# Editing a minibinder against a family I36 peptidase inhibitor

The target was an Actinomycetes protein of peptidase inhibitor family I36, or possibly one domain of it. Its site combined strands and loops, offering both backbone groups for hydrogen bonding and side chains for packing.

Target sequence: MSTGTAYAQDSAARADGTRVTAPTHQTTVLNSGNDNASVDGVGQCAINQSKDCWAWIDKQNGTPCPSGHFCIYTNVWANEGGKVFSLYRCRDFTLRRWNGEGLYHNSNTGGAHGYLKGSGRNVLKDVAPGESGPYDFGPVYYVRAC

Starting binder, 78 residues: MKIVDISGKPELYYGEKEVTVIVPYKVDGKPATIFFVIERPKSKEEMKEKLREVYRKVVKKLEEKYEDVEIRIKGELQ

A model of the two together, with the target as the first chain:
Amino acid sequence: MSTGTAYAQDSAARADGTRVTAPTHQTTVLNSGNDNASVDGVGQCAINQSKDCWAWIDKQNGTPCPSGHFCIYTNVWANEGGKVFSLYRCRDFTLRRWNGEGLYHNSNTGGAHGYLKGSGRNVLKDVAPGESGPYDFGPVYYVRAC
Amino acid sequence: MKIVDISGKPELYYGEKEVTVIVPYKVDGKPATIFFVIERPKSKEEMKEKLREVYRKVVKKLEEKYEDVEIRIKGELQ
Repeated sequence: MSTGTAYAQDSAARADGTRVTAPTHQTTVLNSGNDNASVDGVGQCAINQSKDCWAWIDKQNGTPCPSGHFCIYTNVWANEGGKVFSLYRCRDFTLRRWNGEGLYHNSNTGGAHGYLKGSGRNVLKDVAPGESGPYDFGPVYYVRAC
Repeated sequence: MKIVDISGKPELYYGEKEVTVIVPYKVDGKPATIFFVIERPKSKEEMKEKLREVYRKVVKKLEEKYEDVEIRIKGELQ
């Protein structure tokens, strides 16, 4: 069972988007409102640029994945906002604290695929051009944007 | 002026109480997407109404983003 929230609905949410945003090293399980997910080297900026950016998702008014980007999203099913990471550079990106169901959208041009990878850099999901969908990011340690 | 072609065939992913609605579109031929989360509709008619609202929001957001844009919806809404 997951952490102290684990004994019922919270643990069942590992596959269904449990919010495990809590800082694990100095915080308690009660930090569940906090989205701590990150991608190494990706800072907060406007997602409609030729660079890697993250921003807060707007579920009600729409969150775009712009052309030339591979996008991954946290906390899609939670009531609170999540993050979009709009990945522009063609490289492996390291994911931190991605602990549940999210989305991927491949808006790459040129027919490029993206890849969701496990801790051994093994391909867990090959994402075709234009493909979008939900995915359990718990086992995903790296994303190859193209 | 930008030309935006919005797909009239959204991708739908059903959760227990919500539906994720993914709307593909193109800006001057280049692919993009935008997604929304709506409450799970209770009927086919309610789904149509919710999808019409989603598409109005997509159009509005793109018109706000681009000063000079022609927006087209390709195909029929489901």

All structures and binding outcomes here came from prediction, and none was measured.

Initially, the binder's fourth strand, Lys30 to Val37, ran alongside target residues Lys59 to Ser67. Its second and third strands and first helix supplied further contacts. Each mutant was built on and compared with the working design, the best binder up to that point. Edits always refer to binder residues.

## Ile34Tyr

The predicted binding call for Ile34Tyr was essentially no change, so the starting design stayed. On the fourth strand, either side chain lay against target Gly62, Thr63 and Pro64, suggesting room for a ring. Binder Tyr13 gained a hydrogen bond to target Ser132, while binder Phe35 lost its packing against target Thr63.

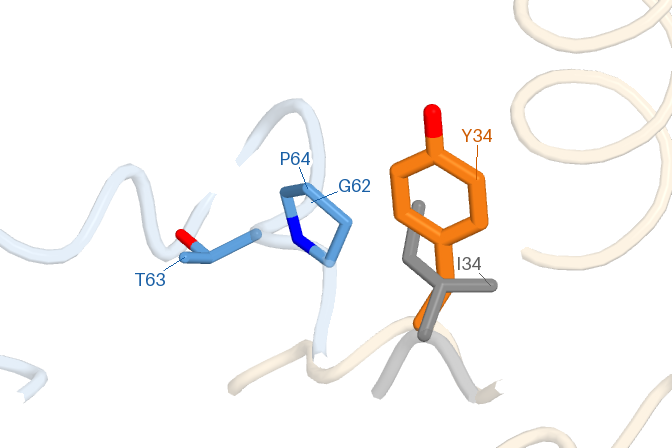
Ile34Tyr beside target Gly62, Thr63 and Pro64, with the old side chain gray, the new one orange and target residues blue. Each close-up shows one of several predicted models, with close polar atoms joined by dashes; some don't hold up in repeat predictions, and the text doesn't count them.

## Glu11Asp + Ile22Glu

Glu11Asp + Ile22Glu was computed to destabilize the complex greatly. Glu11, on the second strand, had grazed target Ser132, and Ile22, on the third, had rested against target His105 and Ser132. The mutant could not be placed reliably. Partly burying a charge at position 22 may have been costly, but neither edit was tested alone.

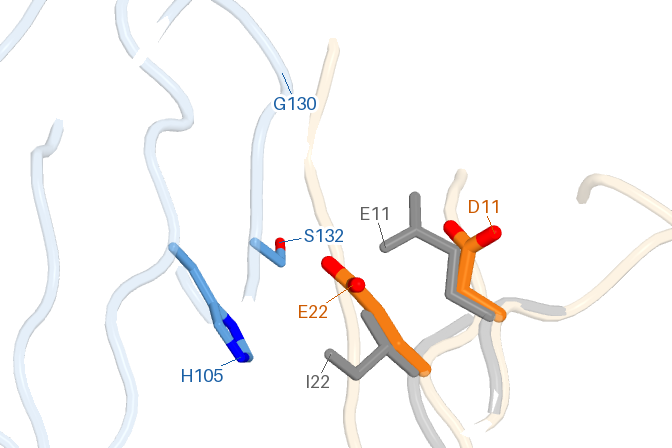
Glu11Asp + Ile22Glu overlaid on the earlier pose, near target His105 and Ser132.

## Phe35Trp

According to the prediction, Phe35Trp made the binder far worse at holding the target. Phe35 had nestled among target Ile57, Thr63, Tyr73 and Leu103, pairing its backbone with that of Thr63. No dependable structure emerged, plausibly because the larger indole did not fit this mostly hydrophobic pocket.

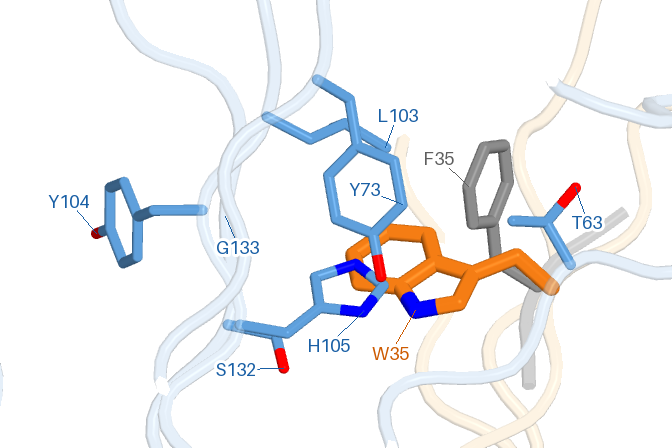
Phe35Trp overlaid on the earlier pose, among target Thr63, Tyr73 and Leu103.

## Glu11Gln + Pro31Leu

Glu11Gln + Pro31Leu was predicted to bind more tightly and became the working design. Gln11 formed a hydrogen bond with target Ser132, which glutamate had only brushed. Leu31 kept proline's backbone hydrogen bond to target Ser67. The new bond may have helped, as may removing a strand-unfriendly proline.

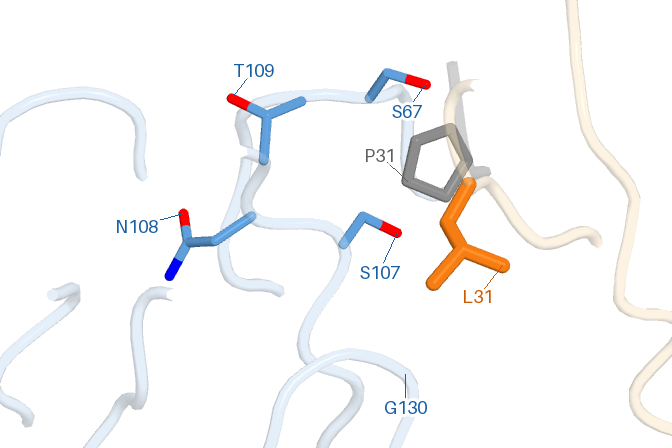
Pro31Leu near target Ser67 and Ser107.

## Thr20Ser + Phe35His

With Thr20Ser + Phe35His, the binder was expected to bind far worse. Thr20, on the third strand, had leaned on target Trp77, and the pocket around Phe35 now included target Val76. The mutant's placement was uncertain. Polar histidine probably suited the pocket poorly, though serine's share was unknown.

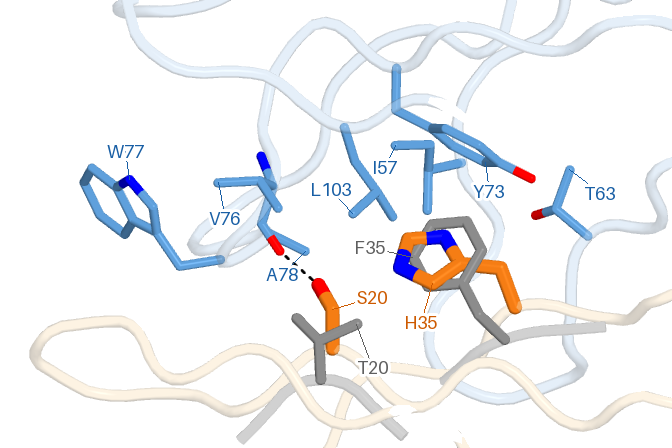
Thr20Ser + Phe35His with target Tyr73, Trp77 and Leu103.

## Ala32Phe + Lys65His

The computed call for Ala32Phe + Lys65His was a large loss. Ala32 had sat against target Pro66, while Lys65, on the binder's helix, had hydrogen-bonded to target Asn48. Without a trustworthy structure, crowding by the phenyl ring could not be distinguished from loss of that bond.

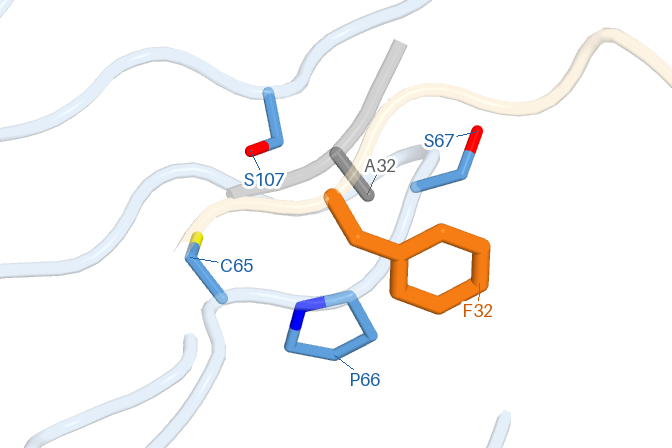
Ala32Phe beside target Cys65, Pro66 and Ser67.

## Ile34Val + Phe35Gln

The modelled outcome of Ile34Val + Phe35Gln was a much less stable complex, with no clear binding arrangement. Valine shortened the side chain lying over target Gly62 to Pro64, and glutamine replaced the pocket's aromatic ring with a polar amide. Both could have reduced hydrophobic packing.

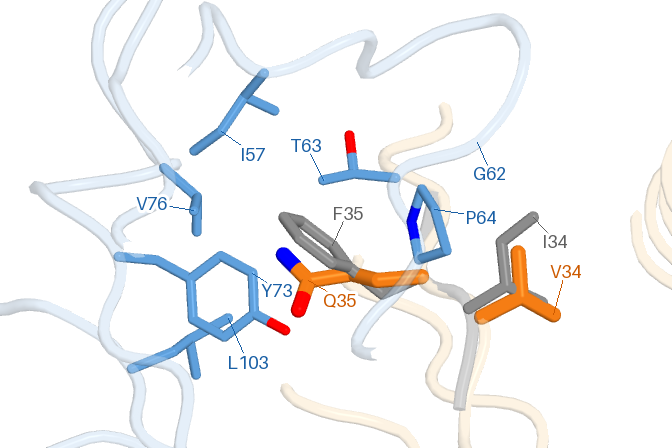
Ile34Val + Phe35Gln overlaid on the earlier pose, near target Pro64 and Tyr73.

## Ile34Leu + Val37Tyr

By prediction, Ile34Leu + Val37Tyr left the binder with a much poorer hold. Ile34 had covered target Gly62 to Pro64, and Val37 had both packed and paired backbones with target Lys59. The new contacts were unresolved. Tyrosine may have been too bulky, although leucine could also have contributed.

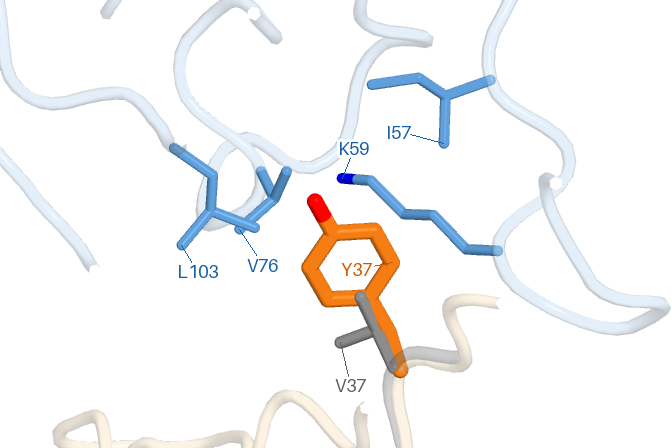
Val37Tyr overlaid on the earlier pose, near target Lys59 and Val76.

## Lys30Ile + Lys61Leu

Lys30Ile + Lys61Leu was predicted to be far looser than the working design. Lys30 had bonded through its backbone to target Ser67, and the helix's Lys61 had bonded to the backbone of target Asn61. Leucine's side chain cannot donate a hydrogen bond, a possible explanation that the unreliable structure could not confirm.

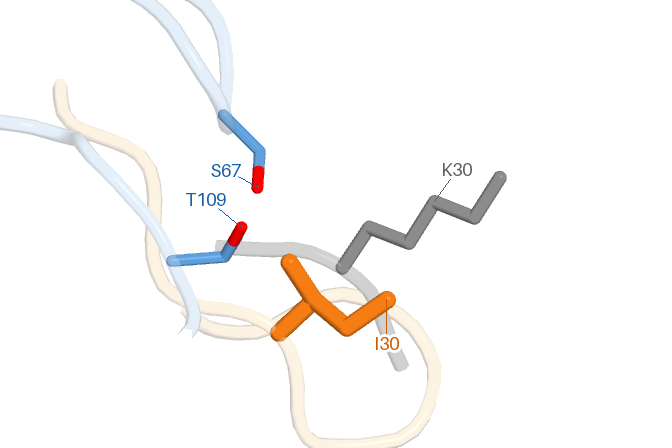
Lys30Ile near target Ser67 and Thr109.

## Thr33Val + Phe35His

Thr33Val + Phe35His made predicted binding much worse and left the binder's position in doubt. Thr33 had paired backbones with target Cys65 and touched target His105. Valine preserved its shape but removed its hydroxyl. Histidine in the pocket was again a likely, though not isolated, cause.

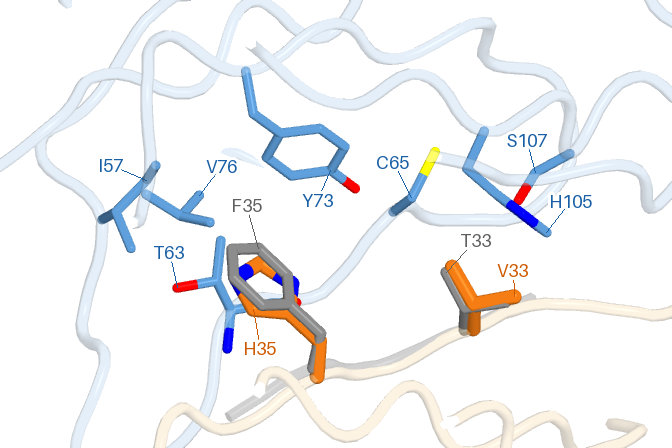
Thr33Val + Phe35His overlaid on the earlier pose, near target Cys65, Tyr73 and His105.

## Gly15Ser + Phe35His

For Gly15Ser + Phe35His, the predicted call was a large loss, without a credible complex. Gly15, in a binder loop, had scarcely reached target Trp77. Suspicion therefore fell on the pocket edit, although replacing glycine can also strain a loop.

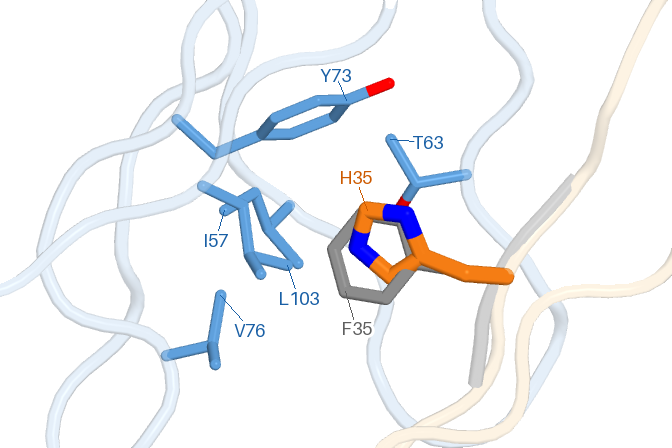
Phe35His overlaid on the earlier pose, among target Ile57, Tyr73 and Leu103.

## Lys30Arg + Leu31Tyr

Lys30Arg + Leu31Tyr strongly destabilized the modelled complex. Arg30 lost the backbone hydrogen bond to target Ser67, only skimming it and target Thr109. Tyr31 kept its own bond to Ser67 and added packing against target Ser107 and Gly130. That packing apparently did not compensate, though these contacts hardly explained so large a drop.

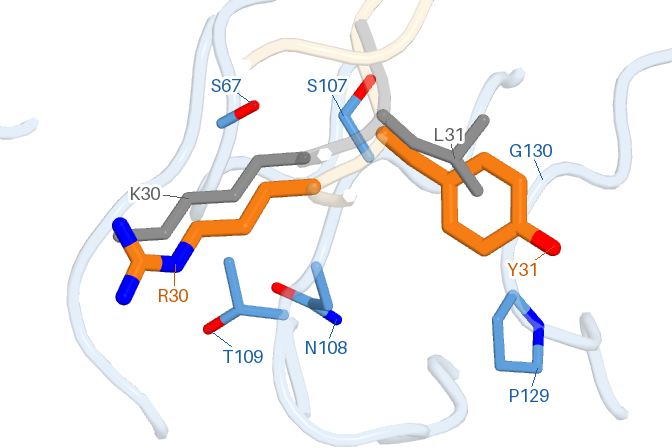
Lys30Arg + Leu31Tyr with target Ser67, Ser107, Thr109 and Gly130.

## Ile34Met + Phe35His

According to the prediction, Ile34Met + Phe35His greatly weakened the binder's hold, and its position was ill defined. Flexible methionine replaced a strand-favoring residue over target Gly62 to Pro64. Every mutant carrying His35 had fared badly whatever its partner edit, which pointed toward the pocket.

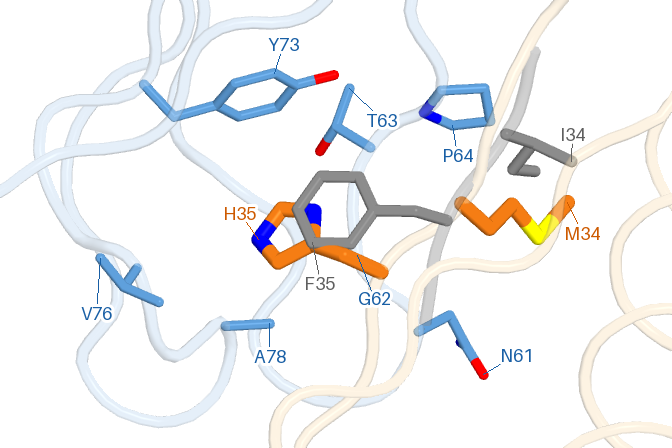
Ile34Met + Phe35His near target Thr63, Pro64 and Tyr73.

## Glu18Asp + Phe35Trp

Glu18Asp + Phe35Trp was expected to bind far more loosely and gave no convincing structure. Glu18, on the third strand, had made only glancing contact with target Val76, Trp77 and Asn79. Tryptophan alone had already caused a large loss, so it probably sufficed here.

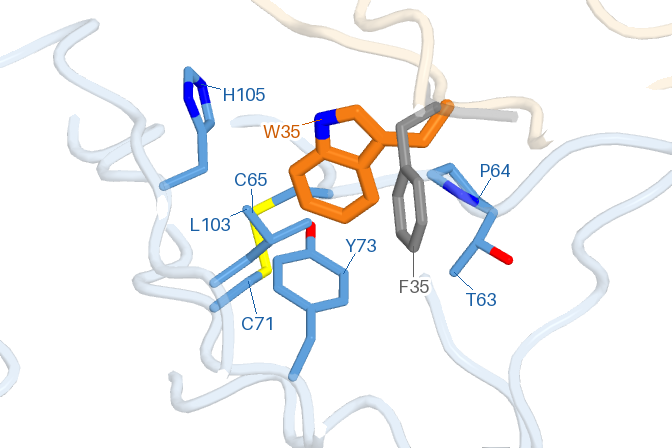
Phe35Trp overlaid on the earlier pose, near target Tyr73, Leu103 and His105.

## Thr20Ala

Thr20Ala made predicted binding far better and joined the working design. Alanine still touched target Trp77, as threonine had, and binder Val37 now packed against that ring too. A small nonpolar side chain seemingly let the tryptophan settle against both strands.

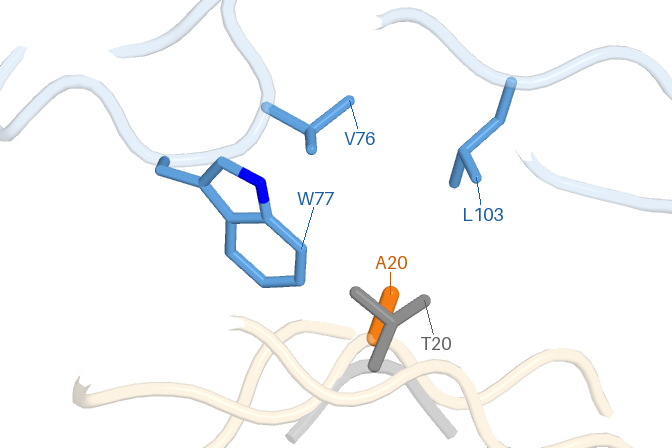
Thr20Ala beside target Val76, Trp77 and Leu103.

## Lys30Ser + Val37Gln

The computed call for Lys30Ser + Val37Gln was a loss. Ser30 gave up the backbone hydrogen bond to target Ser67. Gln37 retained valine's contacts with target Lys59 and bonded to the backbone of target Ala78, but no longer packed against target Trp77. The new bond apparently did not repay those losses.

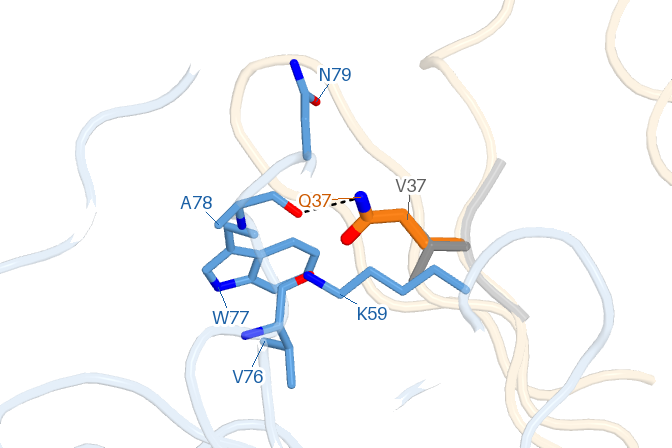
Val37Gln with target Lys59, Trp77 and Ala78.

## Phe35Ala

Phe35Ala was predicted to destabilize the complex severely. Alanine kept the backbone bond with target Thr63 but lost all packing in the pocket, and binder Val37 lost contact with target Trp77. Backbone pairing seemed unable to make up for an empty pocket.

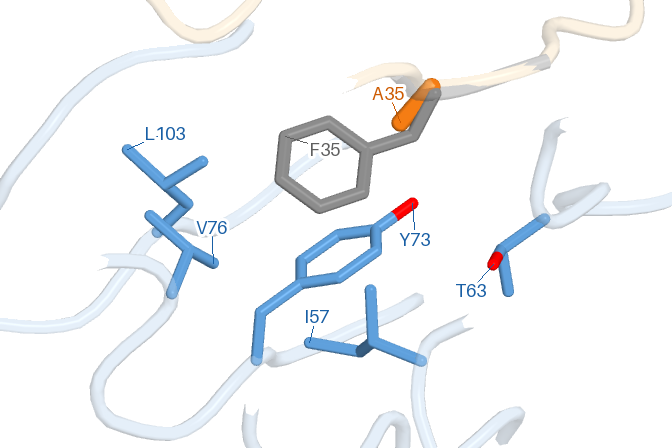
Phe35Ala among target Ile57, Tyr73, Val76 and Leu103.

## Thr33Ser + Ile34Tyr

By prediction, Thr33Ser + Ile34Tyr made the binder better at holding the target, and both edits were kept. Ser33 stayed paired with target Cys65 and traded packing against target His105 for a hydrogen bond. Tyr34 covered target Thr63 and Pro64, where isoleucine had most recently touched Gly62 and Thr63. Binder Ile22, Lys30 and Leu31 gained packing against target His105, Thr109 and Ser107, respectively. Ile34Tyr alone had been neutral in the starting design, so serine or the combination may have been responsible.

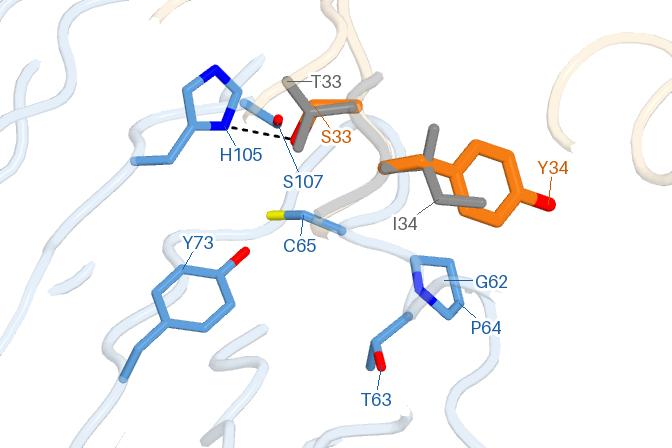
Thr33Ser + Ile34Tyr with target Thr63, Pro64, Cys65 and His105.

## What this target wants

The best design carried Glu11Gln + Thr20Ala + Pro31Leu + Thr33Ser + Ile34Tyr. It was predicted to bind far better than the start, with a confidently modelled interface.

Final binder: MKIVDISGKPQLYYGEKEVAVIVPYKVDGKLASYFFVIERPKSKEEMKEKLREVYRKVVKKLEEKYEDVEIRIKGELQ

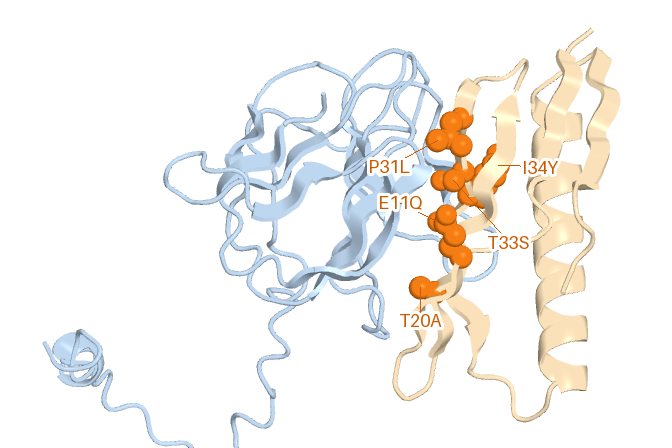
The final complex, with the target pale blue, the binder pale orange and side chains differing from the start as orange spheres.

The predictions favored a binder strand, positions 30 to 37, whose backbone hydrogen-bonded to target Ser67, Cys65, Thr63 and Lys59. Their clearest side-chain preferences were phenylalanine at binder position 35, among target Ile57, Tyr73, Val76 and Leu103, and a small alanine at 20, sharing target Trp77 with binder Val37.

On weaker evidence from paired edits, they favored polar binder residues facing target Ser132 and His105, namely Gln11 and Ser33, along with leucine at 31 and tyrosine at 34. Binder Tyr13 and Phe36 supplied aromatic packing but were never varied.

The predictions argued most firmly against enlarging or shrinking binder Phe35, and consistently against making it polar. More tentatively, they disfavored a charge at binder position 22, aromatic bulk at 31, 32 or 37, glutamine at 37, and replacement of Lys30 or Lys61.